User: The surface in question is a mostly helical face of a bacterial protein, the DUF2294 domain-containing protein. A greasy patch of leucine, isoleucine and valine lies there among charged and polar residues, and a nanobody covers it.
Target sequence: MIRPLLHKTKGQIEAEISDALTRFEKEHMGRGPLETKTYILEDMIIVRFRGVLTRSELALAKSDKNARARELIKLVRIELIENGRDELEDKIRSLTRRRVRSLHTDISTATGEKVIIFTLDRPIEFD
Starting nanobody: EVQLVESGGGVVQPGGSLRLSCVASRIISRIRVLAWYRQTPGNQRDWLATILLSGRQFYADSVKGRFTVSRDNAKNTVYLQMNSLRPEDTALYYCRDWVYEYWGQGTLVTVSS

Predicted structure:
Amino acid sequence: MIRPLLHKTKGQIEAEISDALTRFEKEHMGRGPLETKTYILEDMIIVRFRGVLTRSELALAKSDKNARARELIKLVRIELIENGRDELEDKIRSLTRRRVRSLHTDISTATGEKVIIFTLDRPIEFD
Amino acid sequence: EVQLVESGGGVVQPGGSLRLSCVASRIISRIRVLAWYRQTPGNQRDWLATILLSGRQFYADSVKGRFTVSRDNAKNTVYLQMNSLRPEDTALYYCRDWVYEYWGQGTLVTVSS
């Protein structure tokens, strides 16, 4: 049984966010990341992912035939996150009791690392 | 099970046109991002074009200006219109769902006189 923020540590909330974002990546991007780490810093939530690129994306990014391949991968990823944005922000609200003010993201096609940064309407308070 | 079904391949003379179709079954009930590839014997599949759910289109330099990708969401279908075909376009053409990474069986295009 999952309880609200009462009696949850920073580490517990960070782990719950990591689990939620891992599922989001699997459902919306076609592959779950190899690793997800979450850091809560006052009114920001920073989520780092490793190993997010699919085999198709890796092959495309390495091809000399596709001069704009890395740009395409980034644009597809942006479209997919925007398609699921409401779901993602609702999950952050349910886990932190804070509204998302803004979302920032980018992916490294060279390393397969991805960052999502949420800014919140106010800092998360822990018991 | 879910299959991607390509159709529309055939034999055409240089300079001719063909329209390929990619139809997805119920498991991927809505195609969000689909890509077209082609493959000649002994080579890996080459990316040709991608269409997003938004309708945005992207093309490999080798086909830009000659090929057009489009979609009909009501039919869960993506099309590849190929114009000004050249002998080097002879290949097995595949569609692929970007998100779920499904492959179709391919449809053969032969451009020859």
What holds the two together at the outset, and how are changes judged?

Model: Everything here, structures and outcomes alike, is computed from models and interface scores; no experiment has tested it. In the starting model, the nanobody's W98 in CDR3 covers the target's L60, L72, I73 and V76 and hydrogen-bonds to E57. W47 adds packing on L60 and L72, D46 forms a salt bridge with K65, and S54 in CDR2 hydrogen-bonds to E79. The starting design is the first current lead.

User: Take CDR3 first. What does E101→N do?

Model: This replacement is predicted to be severely damaging, so the current lead stays. E101 hydrogen-bonds to the target's T54, beside R55. With N101 the model has no trustworthy pose, so its contacts can't be read. Asparagine is polar but uncharged, and the lost negative charge near R55 is a likely reason.

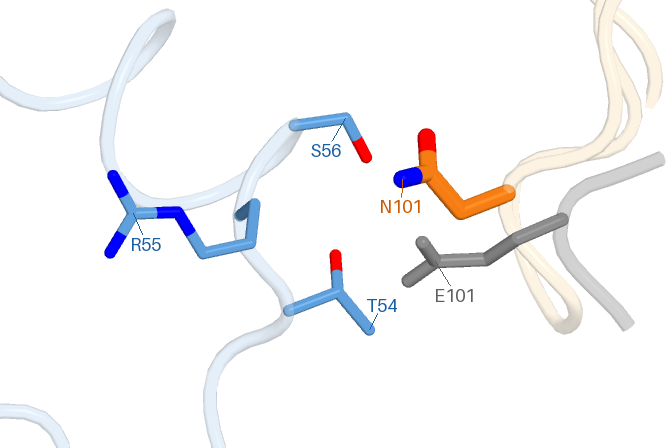
E101→N beside the target's T54, R55 and S56, with the old side chain gray, the new one orange and the target blue. Dashes in these pictures mark polar contacts in a single prediction; the text follows the consensus of the predictions, so the two can differ.

User: And R32→Q/V33→F in CDR1, together with R96→W in CDR3?

Model: The triple mutant falls far behind in the prediction, and the current lead is kept. R32 packs on the target's L80 and N83, whereas Q32 only grazes L80. F33 keeps V76 and adds E79 and L80. W96 packs on S56, where R96 made a hydrogen bond. Added bulk evidently doesn't compensate, but the contacts don't show which replacement does the harm.

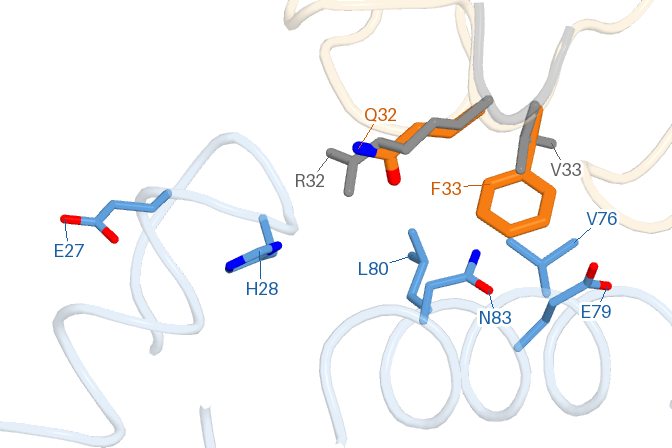
R32→Q and V33→F near the target's E27, H28, V76, E79, L80 and N83.

User: What about Y100→F, also in CDR3?

Model: Predicted binding is essentially unchanged, and the current lead stays as it was. Y100 just brushes the target's E27, while F100 packs against it. The tyrosine hydroxyl makes no visible contact, which probably explains why losing it costs so little.

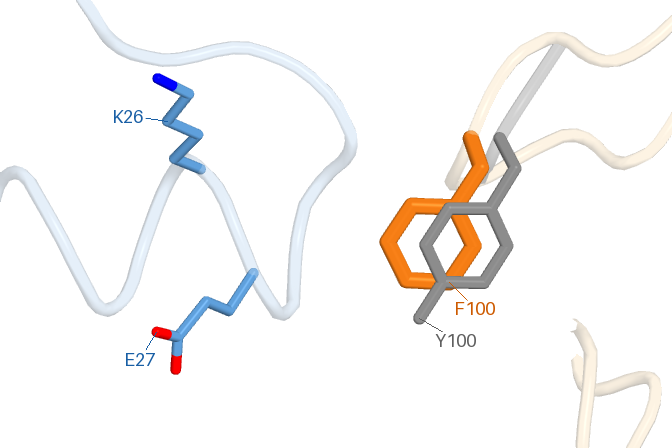
Y100→F near the target's K26 and E27.

User: Back at position 101, how does E101→R fare?

Model: It is far inferior by the score, leaving the current lead in place. The hydrogen bond to the target's T54 belongs to the glutamate, and the arginine mutant has no reliable pose to replace it. Placing a positive charge close to the target's R55 probably causes repulsion.

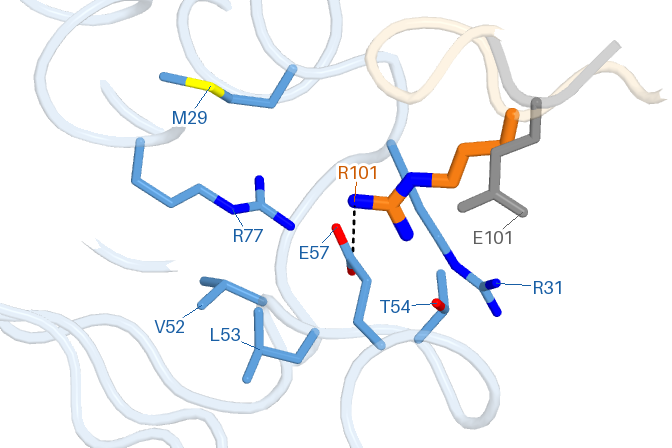
E101→R in the region of the target's T54, E57 and R77.

User: Suppose R32→T, R96→N and W98→N are combined.

Model: That combination is predicted to destabilize the complex strongly, so it isn't carried forward. The binding pose shifts. N98 merely touches the target's E57, losing W98's hydrogen bond there and its packing on L60, L72, I73 and V76. N96 has no steady contact, though T32 still packs on E79 and L80. W47 also loses N66, and V99 loses L80. A small polar asparagine is probably a poor cover for the greasy patch, but three replacements share the result.

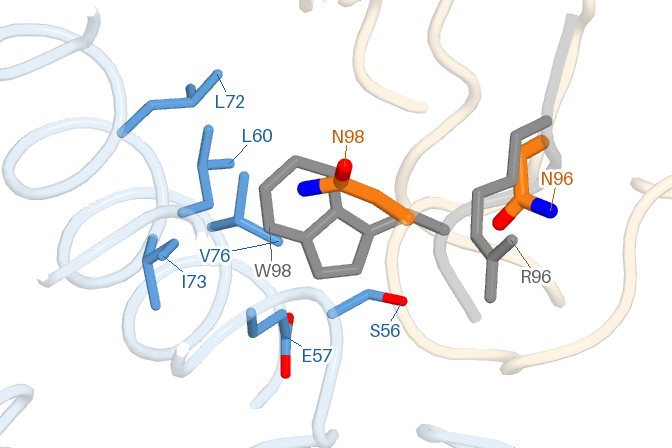
R96→N and W98→N near the target's S56, E57, L60, L72, I73 and V76.

User: In CDR2, what happens with L52→R?

Model: Predicted binding is greatly reduced, and the current lead remains. L52 packs on the target's E79. An arginine might seem a good partner for that acid, yet the mutant gives no dependable pose. The greasy L75 and V76 are close by, and a charged side chain probably suits them badly.

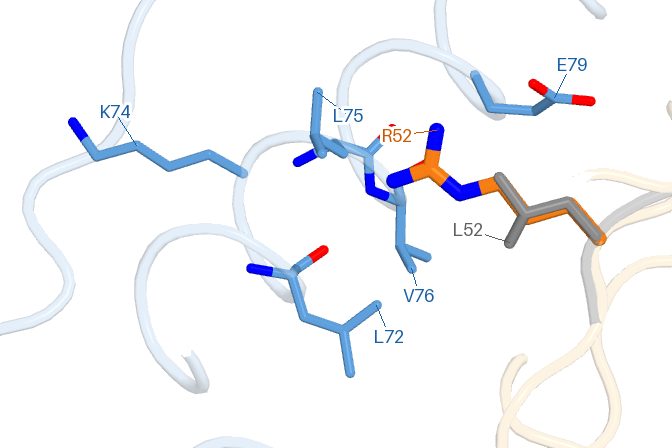
L52→R, laid onto the earlier pose, near the target's L72, L75, V76 and E79.

User: Now three CDR2 replacements at once: L52→M/L53→I/F58→H.

Model: This mutant comes out ahead in the prediction and becomes the current lead. M52 packs on the target's L75 and V76 as well as E79. I53 packs on N83, and its backbone hydrogen-bonds to E79, where L53 only grazed both residues. H58 keeps L72 but gives up L75, and V99 gains G30. Methionine's long, flexible, nonpolar side chain probably suits this mixed surface, though the three replacements share the credit.

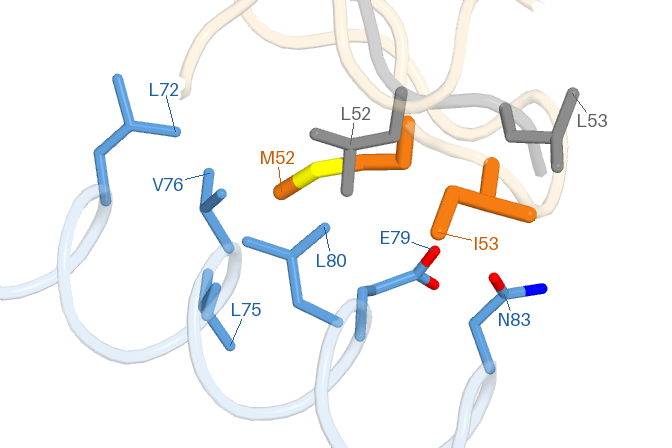
L52→M and L53→I near the target's L72, L75, V76, E79, L80 and N83.

User: On that background, what does I31→L in CDR1 do?

Model: It is predicted to be advantageous, and L31 joins the current lead. The contacts offer little explanation: I31 has no steady partner on the target, and L31 barely reaches N83. The two side chains are equally greasy and similar in size, so the cause stays open.

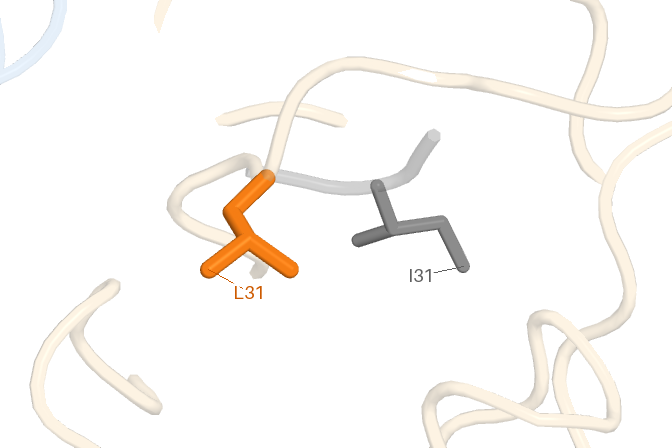
I31→L, with the old binder laid onto the new pose and no target residue close enough to be drawn.

User: How about S54→T with E101→D?

Model: The pair is inferior by the score, and the current lead holds. S54 hydrogen-bonds to the target's E79 through both backbone and side chain; the binder's new T54 only skims N83. I53 also loses its hold on E79, and M52 loses L75. D101 still hydrogen-bonds to S56 and packs on the target's T54, and R96 gains a hydrogen bond to that same T54. The weaker grip on E79 is the likelier cause, but the pair can't be separated.

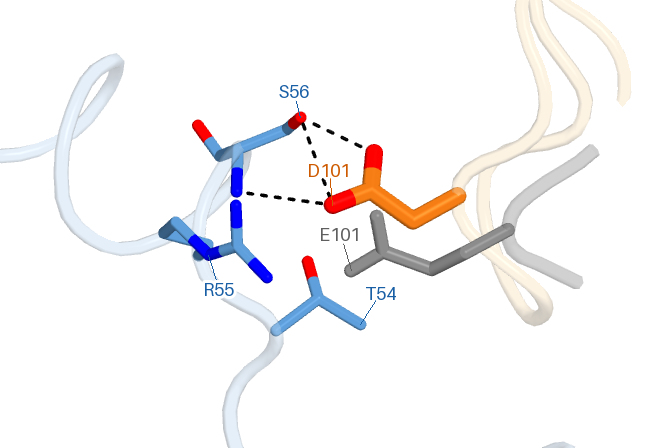
E101→D near the target's T54, R55 and S56.

User: And E101→Y alone?

Model: The prediction puts it far behind, so glutamate stays in the current lead. E101 packs on the target's T54 and hydrogen-bonds to the backbone of R55 and S56. Y101 packs on T54 and R55 but loses those hydrogen bonds. I53 lets go of E79 and N83, although the binder's R56 gains a salt bridge with E79. Tyrosine has size but no negative charge, which is probably what this basic spot misses.

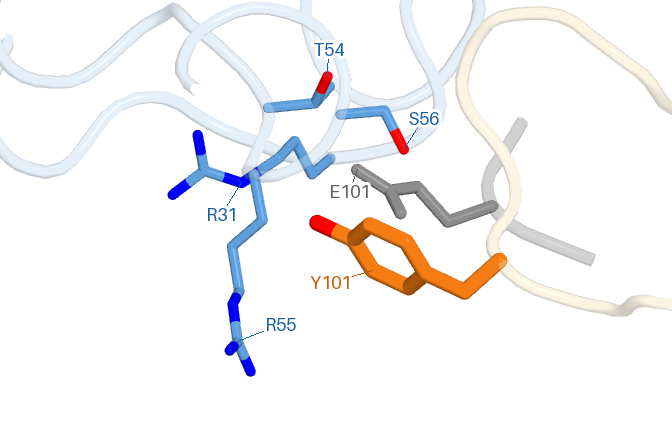
E101→Y near the target's R31, T54, R55 and S56.

User: What follows from I53→K/S54→Y in CDR2 plus V99→I in CDR3?

Model: Together they are predicted to be damaging, and the current lead is unchanged. K53 and Y54 each only skim the target's N83, so the hydrogen bonds that I53 and S54 made to E79 vanish. I99 keeps M29 and L80 but drops G30, while R32 gains H28 and N83. Losing the partners of the acidic E79 is a plausible reason, with no single replacement isolated.

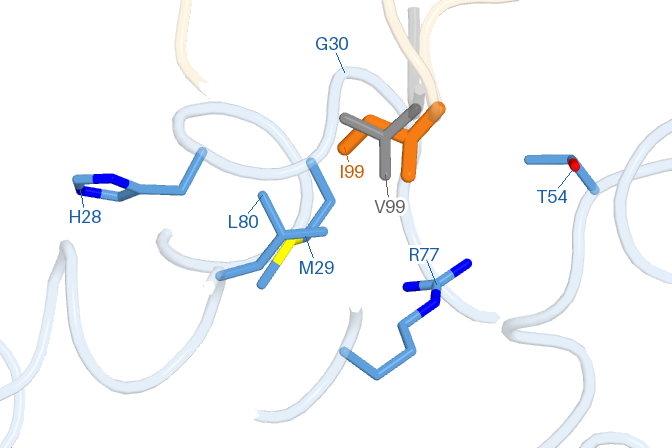
V99→I near the target's H28, M29, G30, T54, R77 and L80.

User: Try L31→H, H58→I and W98→F together.

Model: This mutant is tolerated in the prediction, level with the current lead, which is retained. H31 still only nears the target's N83, and I58 packs on L72 just as H58 did. F98 loses the hydrogen bond to E57 but packs on the same residues: E57, L60, L72, I73 and V76. T50 gains L72, and Y100 gains M29. Phenylalanine is also large and aromatic, which probably lets it keep the greasy patch covered.

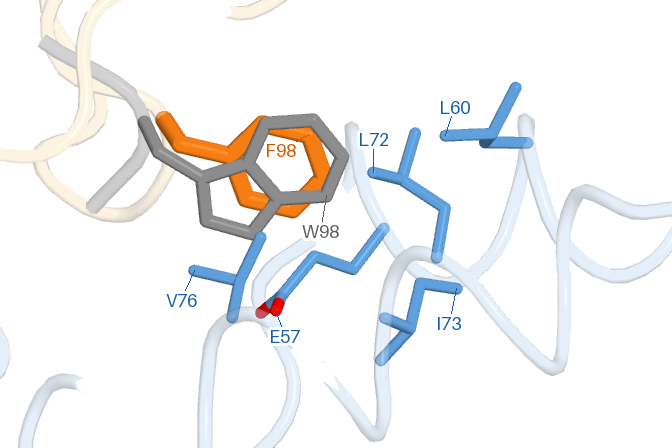
W98→F near the target's E57, L60, L72, I73 and V76.

User: What about R30→K in CDR1 with M52→V in CDR2?

Model: The complex is predicted to be strongly destabilized, so neither replacement is kept. R30 hydrogen-bonds to and packs on the target's H28; K30 has no steady contact, though R32 takes up H28 instead. V52 holds only E79, losing L75 and V76. I53 loses E79, and S54 loses its backbone hydrogen bond there. Valine is shorter than methionine, which may explain the lost reach, but the two effects are entangled.

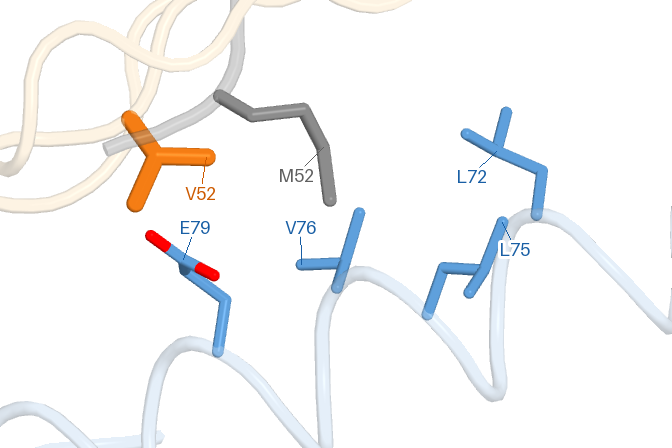
M52→V near the target's L72, L75, V76 and E79.

User: And M52→H/W98→V/V99→Y?

Model: Predicted binding drops sharply, and the current lead stands. The model settles on no credible pose, so none of the contacts made by M52, W98 or V99 can be traced into the mutant. Valine is much smaller than tryptophan and probably leaves the greasy patch poorly covered, but the other two replacements may contribute.

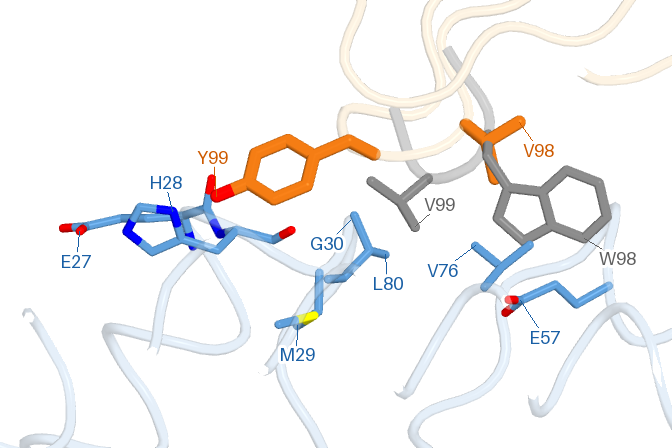
W98→V and V99→Y, laid onto the earlier pose, near the target's H28, M29, E57, V76 and L80.

User: What if L31→I, I53→L and H58→F restore the starting residues at those positions?

Model: The mutant comes out behind, and the current lead keeps its residues. I31 has no steady contact, and L53 only brushes the target's E79. F58 regains L75, R32 gains N83 and V33 gains E79. Against that, S54 loses its side-chain hydrogen bond to E79, W98 loses I73, and E101 loses the backbone of R55. This is the starting design with M52 added, so M52 alone doesn't supply the lead's whole predicted advantage. A looser hold on E79 is a likely part of the loss.

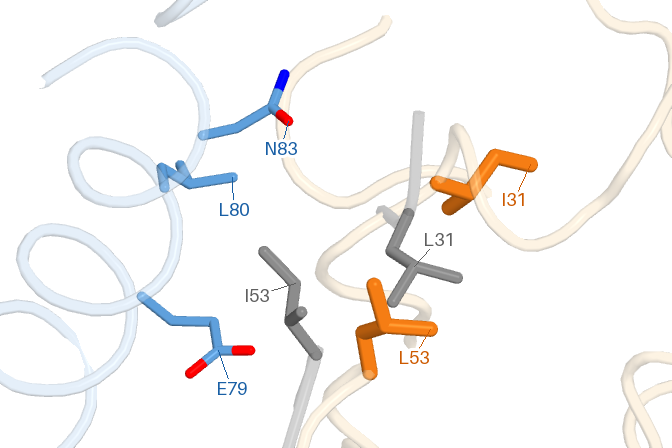
L31→I and I53→L near the target's E79, L80 and N83.

User: In CDR3, how do R96→D and V99→P do as a pair?

Model: They are predicted to be neutral, so the current lead is not replaced. D96 loses the hydrogen bond to the target's S56, and E101 loses one to the backbone of R55. P99 packs on M29, R77 and L80, giving up G30, while Y100 gains H28 and M29. The new packing may offset the lost polar contacts. Proline, like valine, is small and nonpolar.

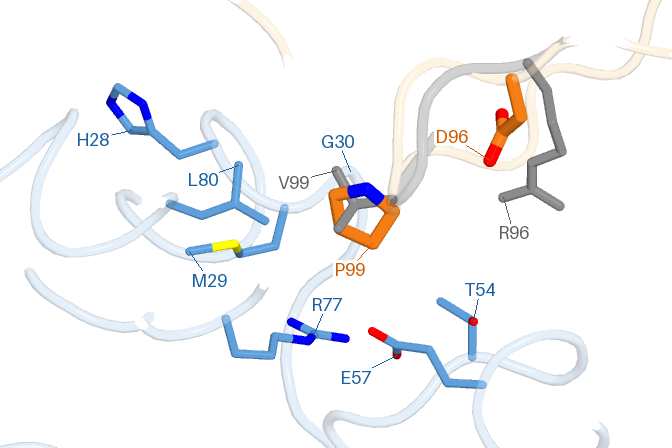
R96→D and V99→P near the target's H28, M29, G30, E57, R77 and L80.

User: Consider L34→I in CDR1 with Y100→F in CDR3.

Model: Predicted binding is improved, and this mutant becomes the current lead. Position 34 has no steady contact with the target before or after. Y100 has none either in this background, while F100 packs on H28 and G30. Phenylalanine's less polar ring may favor that packing, but Y100→F alone was neutral on the starting design, so the source of the gain remains unsettled.

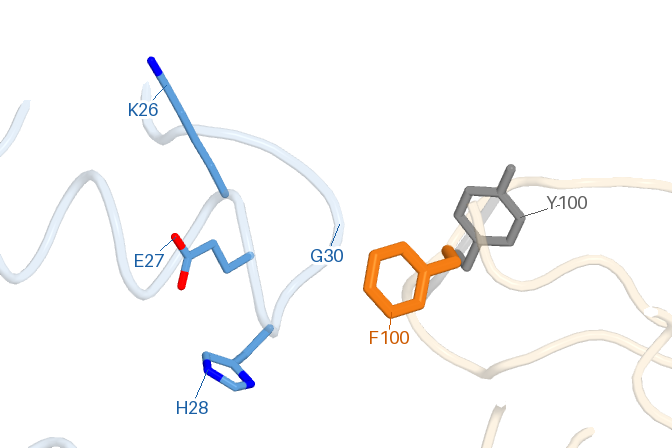
Y100→F near the target's K26, E27, H28 and G30.

User: And V99→W on that lead?

Model: It is predicted to be highly damaging, and V99 stays. V99 packs on the target's M29 and L80; W99 keeps both and adds V76 and R77. Yet V33 loses L80, and F100 trades H28 for M29. The tryptophan is probably too bulky here, disturbing its neighbors despite its own extra contacts.

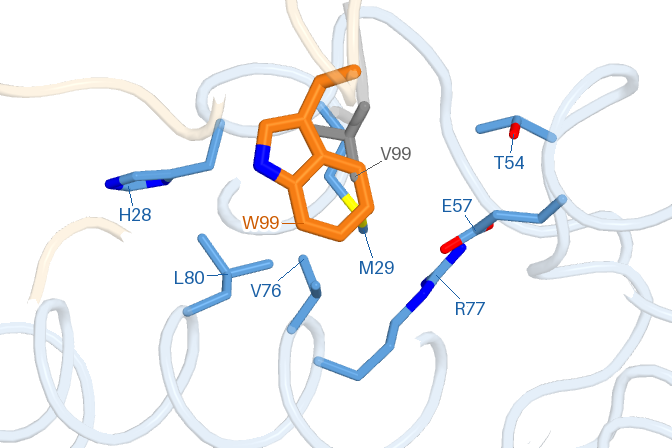
V99→W near the target's H28, M29, V76, R77 and L80.

User: Which design leads overall, then?

Model: The L34→I/Y100→F mutant does, and it is predicted to be far superior to the start. It carries six replacements: I31→L, L34→I, L52→M, L53→I, F58→H and Y100→F.
Final design: EVQLVESGGGVVQPGGSLRLSCVASRIISRLRVIAWYRQTPGNQRDWLATIMISGRQHYADSVKGRFTVSRDNAKNTVYLQMNSLRPEDTALYYCRDWVFEYWGQGTLVTVSS

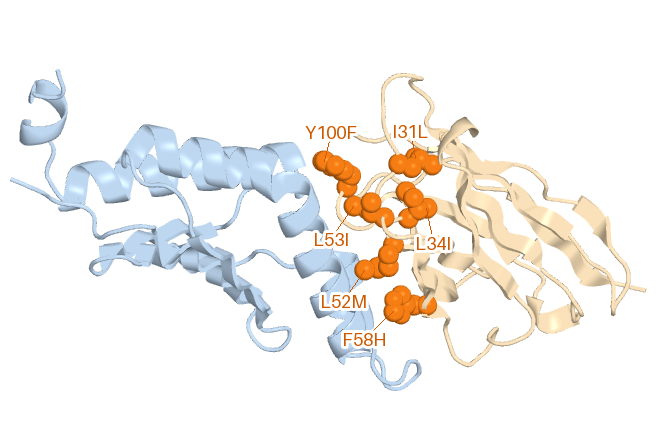
The whole final complex, with the target pale blue, the binder pale orange and the side chains that differ from the start as orange spheres.

User: So what does this target want from a binder?

Model: The predictions favor a large aromatic at position 98 to cover the target's L60, L72, I73 and V76. Tryptophan is the lead's choice, and phenylalanine is tolerated in a combination; asparagine and valine appear only in mutants that fall far behind. W47 supports the same patch and D46 pairs with K65, though neither was varied.

Position 101 calls for glutamate near T54 and R55. Asparagine, arginine and tyrosine each do great harm alone; aspartate was tested only alongside S54→T, so its own effect is unclear.

For E79, the predictions favor S54 and I53 as hydrogen-bonding partners, with M52 packing there and on L75 and V76. Arginine at 52 is to be avoided, and the other substitutes at these three positions appear only in losing combinations.

At 99, a small nonpolar residue suits M29 and L80: valine serves, proline is tolerated alongside R96→D, and tryptophan is strongly disfavored. F100 can add packing on H28 and G30. R96's bond to S56 looks less essential, since a mutant without it holds level.

The broad lesson is to cover the greasy patch, answer the charges around it, and not mistake more contacts for better predicted binding.